# Mutations in a minibinder against a Nup54 helical-domain protein

Target, the nucleoporin Nup54 alpha-helical domain-containing protein of Aureobasidium pullulans: MDKHVEPEQTADDDKGDTLVLEKDNARKVAFKALFTTFQTKFQEQKRLEPAHRTAVLSLQHARHEAIWYQAITRLNLQTIDLDNNPSLDQYSHFLRLEVECIKRRSKMNRGLRKIITLADEMVAIEKKIRTEYGAELDQLSTEVRQLFDERTALVRKRLARIKDQCSKVMANARR

Starting binder, 65 residues: MSFKELAADFYKRKGGEYLKKIGKAFKKYEKSGGKDFTWEDLIDEVAEIIVLFLLDFFKEVKAQN

Here is the predicted structure of the unmutated complex.
């Protein structure tokens, strides 16, 4: 009798082993994606910081220019001499300086919102990693874990500082 | 003409154009749902439109002098 009858593995056993390996691989892939996304967002925020600092200084310069011009020309914003073209030229120039301030403030605020959004996303990713992927996080080298902790702390510190500065800028803009 | 008379006449002739610009800014805000074009962006754009209206007014007053 030459029938080769191999023991039949149950489909459930093969599917069980395959599903466990696929789940473990899927968790590692998901963790790596979150960790890579965090690092990418950290570098993007770092890239945006010089442009934001430039935008802050640019607005300050425009504000100083408008204030200085009003002081030197002694413009009375409560009364306008409609019969005096040199006076109308001074009022028009001051208004153009104020438009420039509005434009620079808008640019600064848009850049700031991008930085805040990145920070909020990174905090959410960090929370998800610590809550759902603690084992995978613990398997990283001590050096890599320390770097992650340092970057997380820096992001939270930057976010707190930015929110405080936003409150001060908004209060000043209302004057 | 007095300031009020000059402003009223200018508003009658040019105010519609600036109101349309303000209306476009409000539509942009509504279309965005406040995400890509925020309330602060709307306020800044409206403020700019108002100042440009004043600049246009001063240009015409100066031309009449």

The site ran from a target loop (I80 to N84) along a helical stretch (N85 to R113), where hydrophobic L88, L95, V99 and I102 lay among charged side chains. The binder met it mainly through helix 2.

All structures and outcomes here were computed, and none was tested experimentally. Each variant was made from, and compared with, the best design so far, called the reference.

## 1. N65->Y

Binder N65, at the C-terminus, touched target D83 and hydrogen-bonded to N85 and the L82 backbone. Tyrosine here yielded a looser predicted binder and was dropped. The variant could not be placed reliably; the ring probably could not reproduce the small amide's hydrogen bonds.

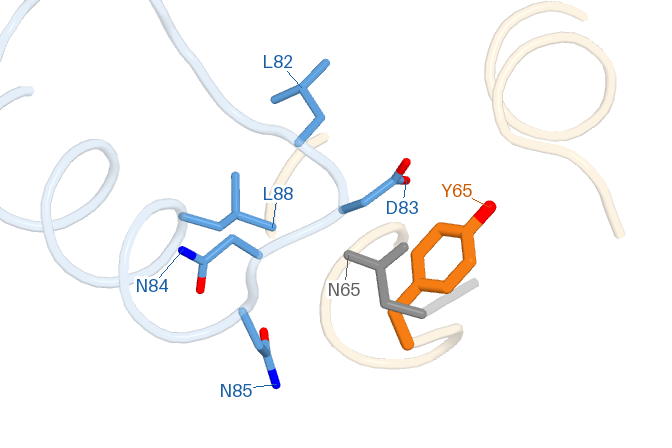
N65->Y near target L82, D83, N84, N85 and L88, with the old side chain gray, the new one orange and target residues blue. Dashes in these pictures mark polar contacts in a single prediction; the text goes by what most predictions agree on, which may be fewer bonds.

## 2. L55->I

Binder L55, in helix 2, lay against target S92, L95 and R96. With isoleucine, predicted binding deteriorated, and the reference stood. The binding mode became uncertain, leaving no contacts to explain why this binder did not tolerate the change in shape.

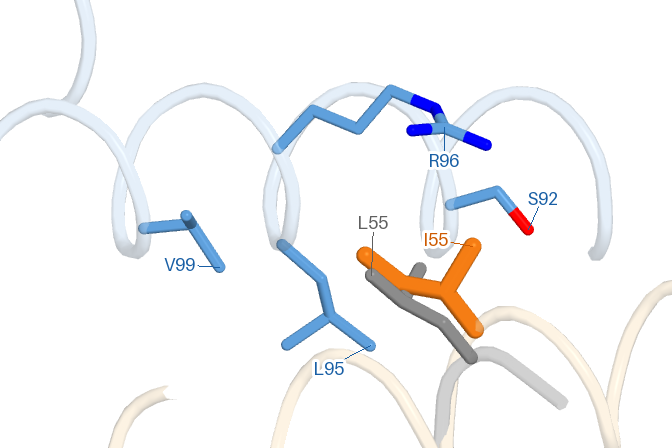
L55->I with target S92, L95, R96 and V99.

## 3. V51->L

Binder V51, a turn earlier, rested on target L95 and V99. Scoring V51->L suggested poorer binding, so valine stayed. No dependable complex emerged to show why the longer side chain fared worse in this sequence.

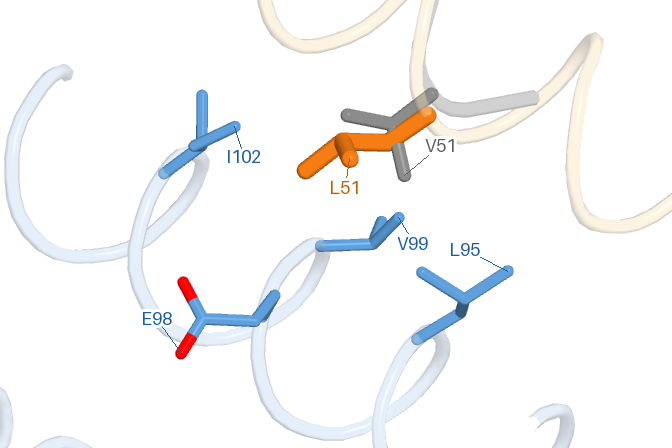
V51->L with target L95, E98, V99 and I102.

## 4. D36->S

Binder D36 sat in a loop, without lasting target contact. Serine gave a looser predicted binder and was set aside. The placement became unreliable even with this remote change, so the starting interface may have been marginal.

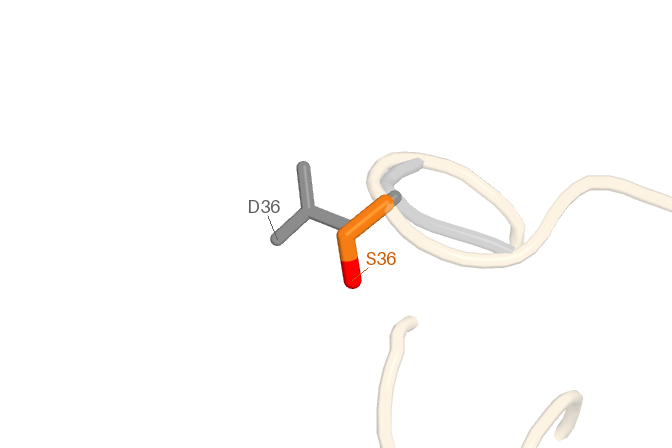
D36->S superposed on the reference pose, with no target residue near enough to draw.

## 5. K59->E

Binder K59, in helix 2, had no consistent partner on the target. With glutamate, predicted binding improved, and this variant became the reference. E59 only grazed target R96, but replacing a positive charge with a negative one near that arginine plausibly made the electrostatics more favorable.

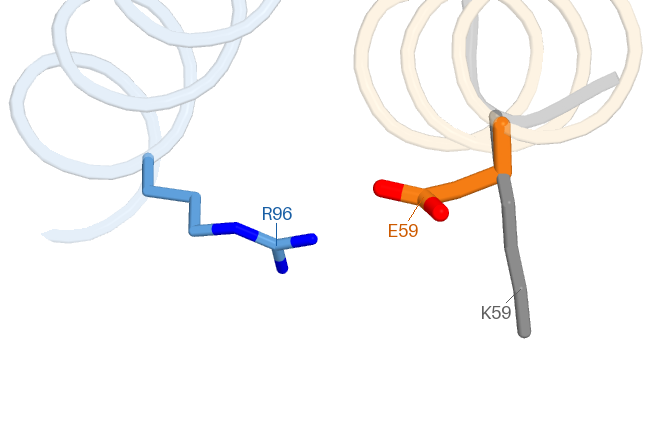
K59->E beside target R96.

## 6. A47->G

Binder A47, in helix 2, brushed target I102. Scoring A47->G pointed to poorer binding, and alanine was retained. G47 made the same faint contact, so the cost probably came from glycine's tendency to destabilize helices.

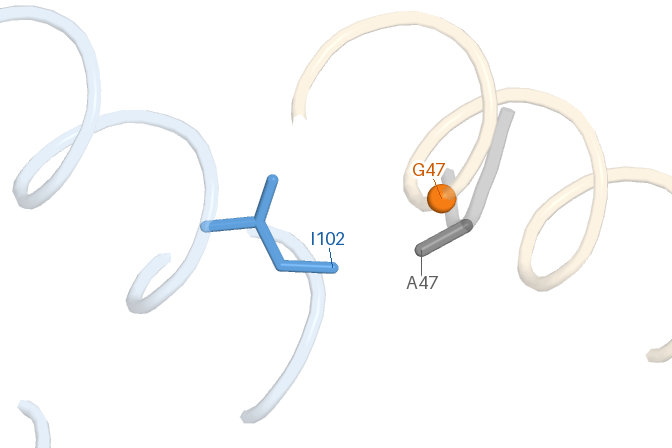
A47->G beside target I102.

## 7. E48->Y

Binder E48, in helix 2, leaned on target V99 and K103. Tyrosine yielded a looser binder in the prediction and was not kept. Y48 reached both residues, but lacked the negative charge that presumably complemented K103, a salt-bridge partner in the starting design.

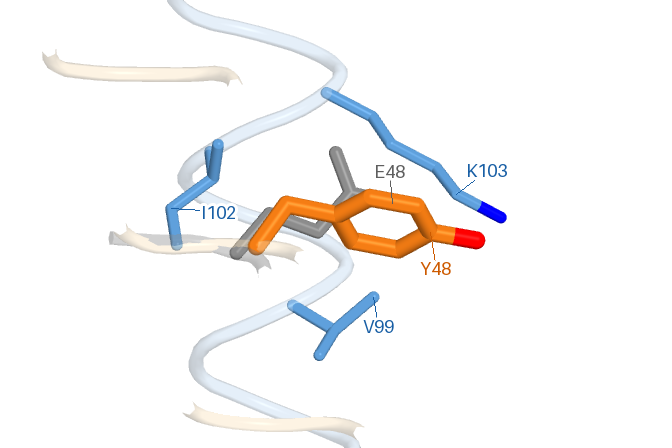
E48->Y with target V99, I102 and K103.

## 8. F58->Y

Binder F58, in helix 2, nestled among target I80, L88, Y91 and L95. With tyrosine, predicted binding deteriorated sharply, and the reference stood. No trustworthy arrangement was found; the added hydroxyl may have been costly to bury in this hydrophobic patch.

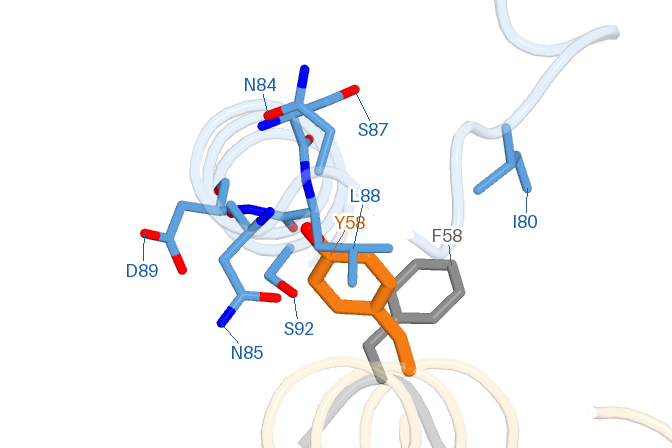
F58->Y superposed on the reference pose, with target I80, N84, N85, S87, L88, D89 and S92.

## 9. N65->K

Binder N65 tied the chain's end to target N85 and the L82 backbone, and also touched D83. Scoring N65->K suggested much poorer binding, and it was discarded. The complex was poorly defined. Like tyrosine, lysine probably could not replace an amide that both donates and accepts hydrogen bonds.

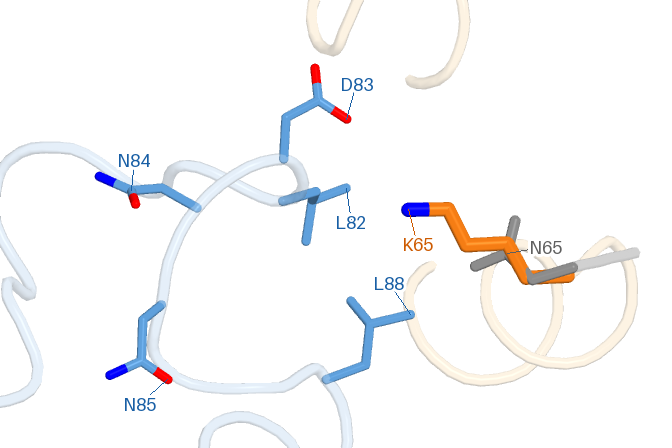
N65->K with target L82, D83, N84, N85 and L88.

## 10. F58->E

The ring of binder F58 covered target I80, L88, Y91 and L95. Glutamate yielded a far looser predicted binder and was dropped. The variant had no clear placement, likely because a carboxylate gave up the ring's packing and brought charge onto a nonpolar surface.

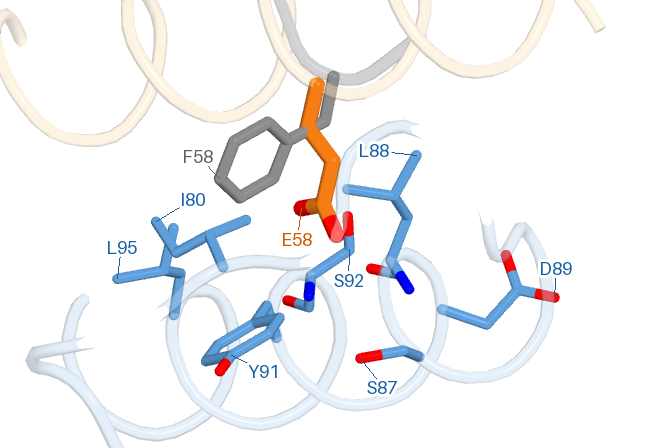
F58->E superposed on the reference pose, with target residues including I80, L88, D89, Y91 and L95.

## 11. F58->R

Arginine was next to replace binder F58 against target I80, L88, Y91 and L95. Relative to the reference, modelled binding deteriorated greatly, so phenylalanine stayed. The pose was again uncertain. A positive charge apparently suited the patch no better than a negative one, despite target D89 nearby.

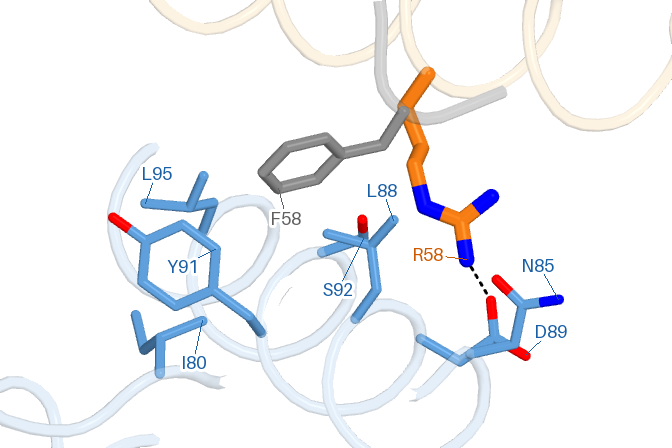
F58->R with target I80, N85, L88, D89, Y91, S92 and L95.

## 12. L55->F

Binder L55 fitted against target S92, L95 and R96. Scoring L55->F indicated far poorer binding, and the reference was unchanged. No reliable contacts could be assigned. The side chain remained hydrophobic, so the bulk of a rigid ring between the helices was the likelier problem.

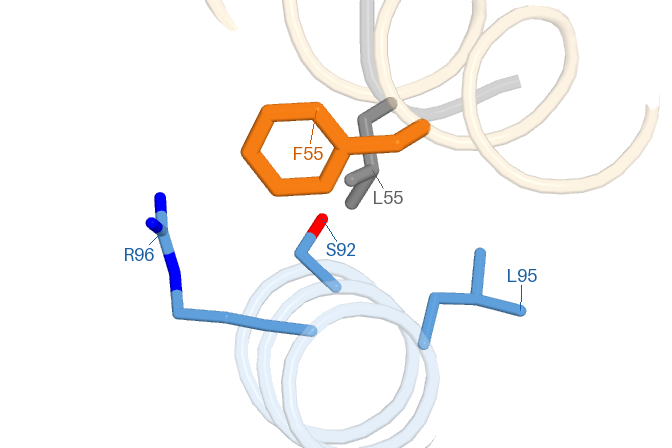
L55->F with target S92, L95 and R96.

## 13. V51->A

Binder V51 spanned target L95 and V99. Alanine produced a looser predicted binder and was rejected. A51 scarcely reached either residue, suggesting that a methyl group was too small to fill the space.

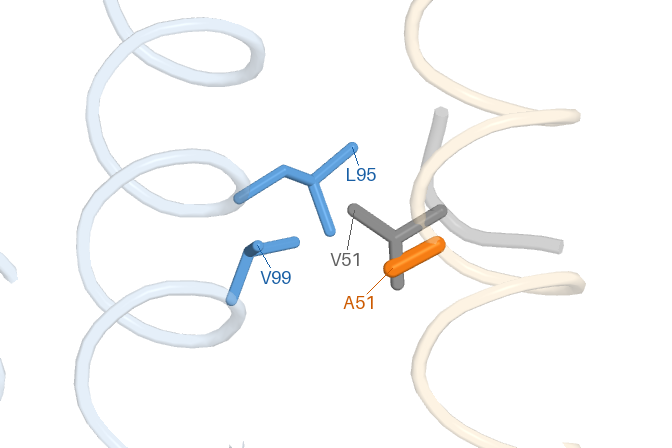
V51->A with target L95 and V99.

## 14. F58->S

Serine replaced binder F58 at the cluster of target I80, L88, Y91 and L95. Computed binding deteriorated steeply, and the mutation was not carried forward. The binder found no convincing position, probably because a small polar side chain left the cluster uncovered.

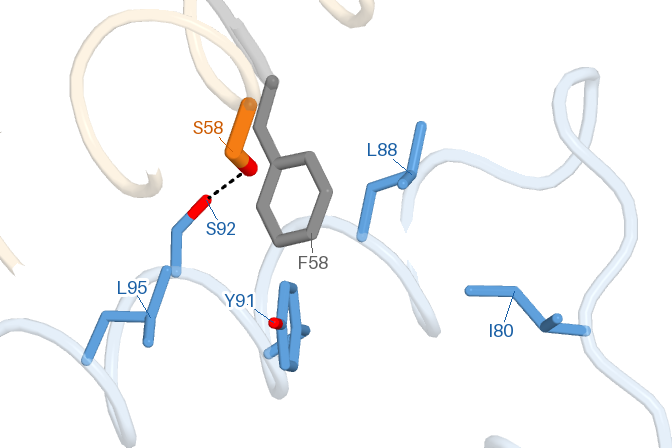
F58->S with target I80, L88, Y91, S92 and L95.

## 15. L6->K

Binder L6, in helix 1, touched target L82 in the reference. Scoring L6->K suggested better binding, and it joined K59->E in the new reference. K6 still lay against L82, so the contacts did not explain the gain. Lysine may have suited the interface edge, with its charge near solvent and acidic target D83.

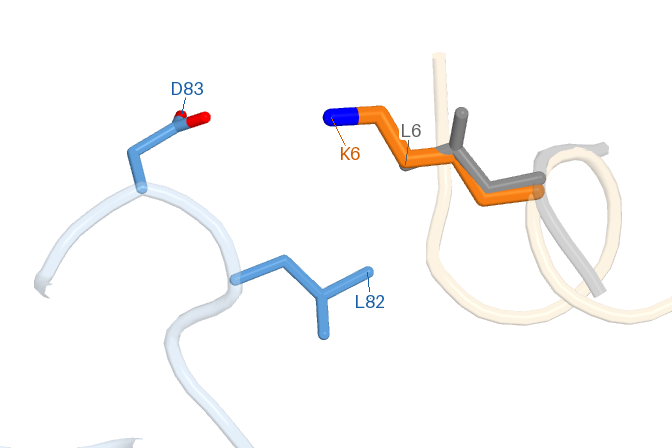
L6->K with target L82 and D83.

## 16. L55->I

Binder L55 still contacted target S92, L95 and R96. Applied to the binder carrying K6 and E59, L55->I yielded tighter predicted binding and was kept.

I55 held L95 and R96 but lost S92. Elsewhere, binder L52 gained contact with target V99 and binder F58 with target L82, while binder E59 came close to the like-charged target D89. A small repositioning may have improved packing enough to outweigh that repulsion. The same mutation had lost in variant 2, so its value apparently depended on K6, E59 or both.

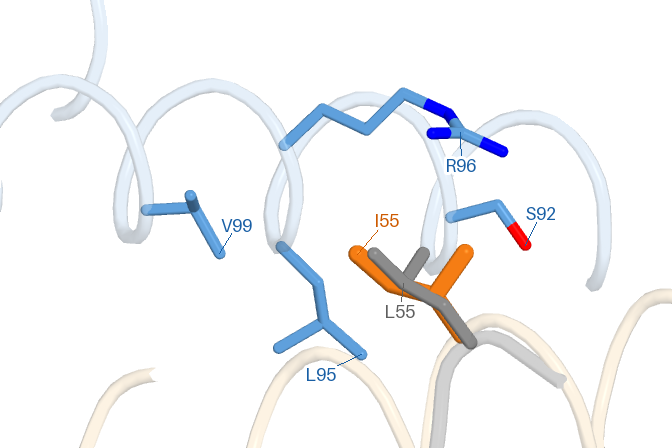
L55->I among target S92, L95, R96 and V99.

## 17. V51->L

Binder V51, now a turn from I55, still met target L95 and V99. With leucine, predicted binding improved, and the variant became the reference. L51 kept V99 and exchanged L95 for target E98. Its longer reach, unhelpful in variant 3, may have fitted once I55 had adjusted the packing, although no variant separated that effect from those of K6 and E59.

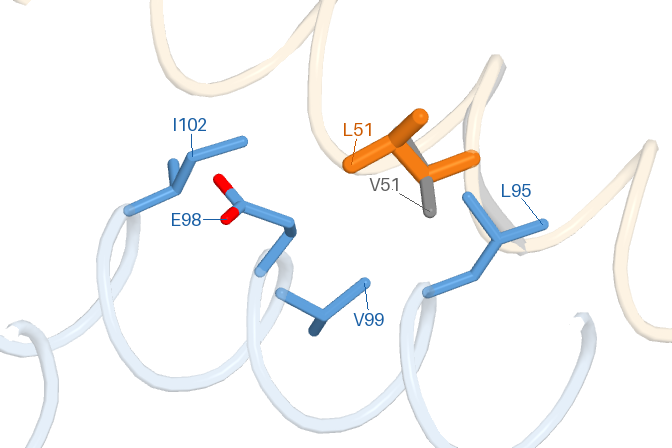
V51->L among target L95, E98, V99 and I102.

## Final design

The best design was variant 17, which carried L6->K, V51->L, L55->I and K59->E. It was predicted to bind far better than the start, and its interface was modelled with confidence.

Final sequence: MSFKEKAADFYKRKGGEYLKKIGKAFKKYEKSGGKDFTWEDLIDEVAEIILLFLIDFFEEVKAQN

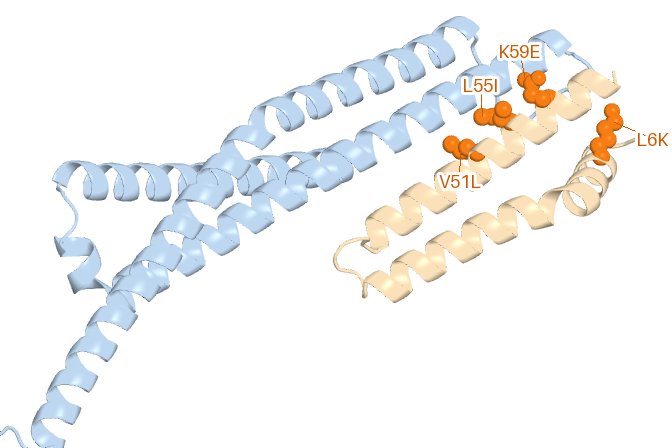
The whole final complex, with the target pale blue, the binder pale orange and side chains that differ from the start as orange spheres.

## What this target wants from a binder

The predictions favored a helix laying a hydrophobic stripe along target L88, L95 and V99. Binder position 58 called for phenylalanine, which reached target I80, L82, L88, Y91 and L95; charged or small polar replacements, and even tyrosine, fared far worse. Binder positions 51 and 55 suited medium-sized aliphatic side chains, with alanine apparently too small at 51 and phenylalanine too bulky at 55. L51 and I55 were preferred only after other mutations were in place, so a conservative change that loses in one background can merit another test.

At the target loop, the favored design surrounded L82 with binder F3, K6, F57, F58 and V61. Binder position 65 did best as asparagine, hydrogen-bonded to target N85 and the L82 backbone, while both larger replacements weakened predicted binding.

Around the stripe, the predictions mostly favored complementary charge. Binder D41, D44 and K62 formed salt bridges with target R113, R105 and D89, respectively, although none was varied. Glutamate was preferred to tyrosine at binder position 48, near target K103, and to lysine at 59, near target R96. The predictions also argued against glycine at position 47 of the binding helix, even though that residue hardly met the target.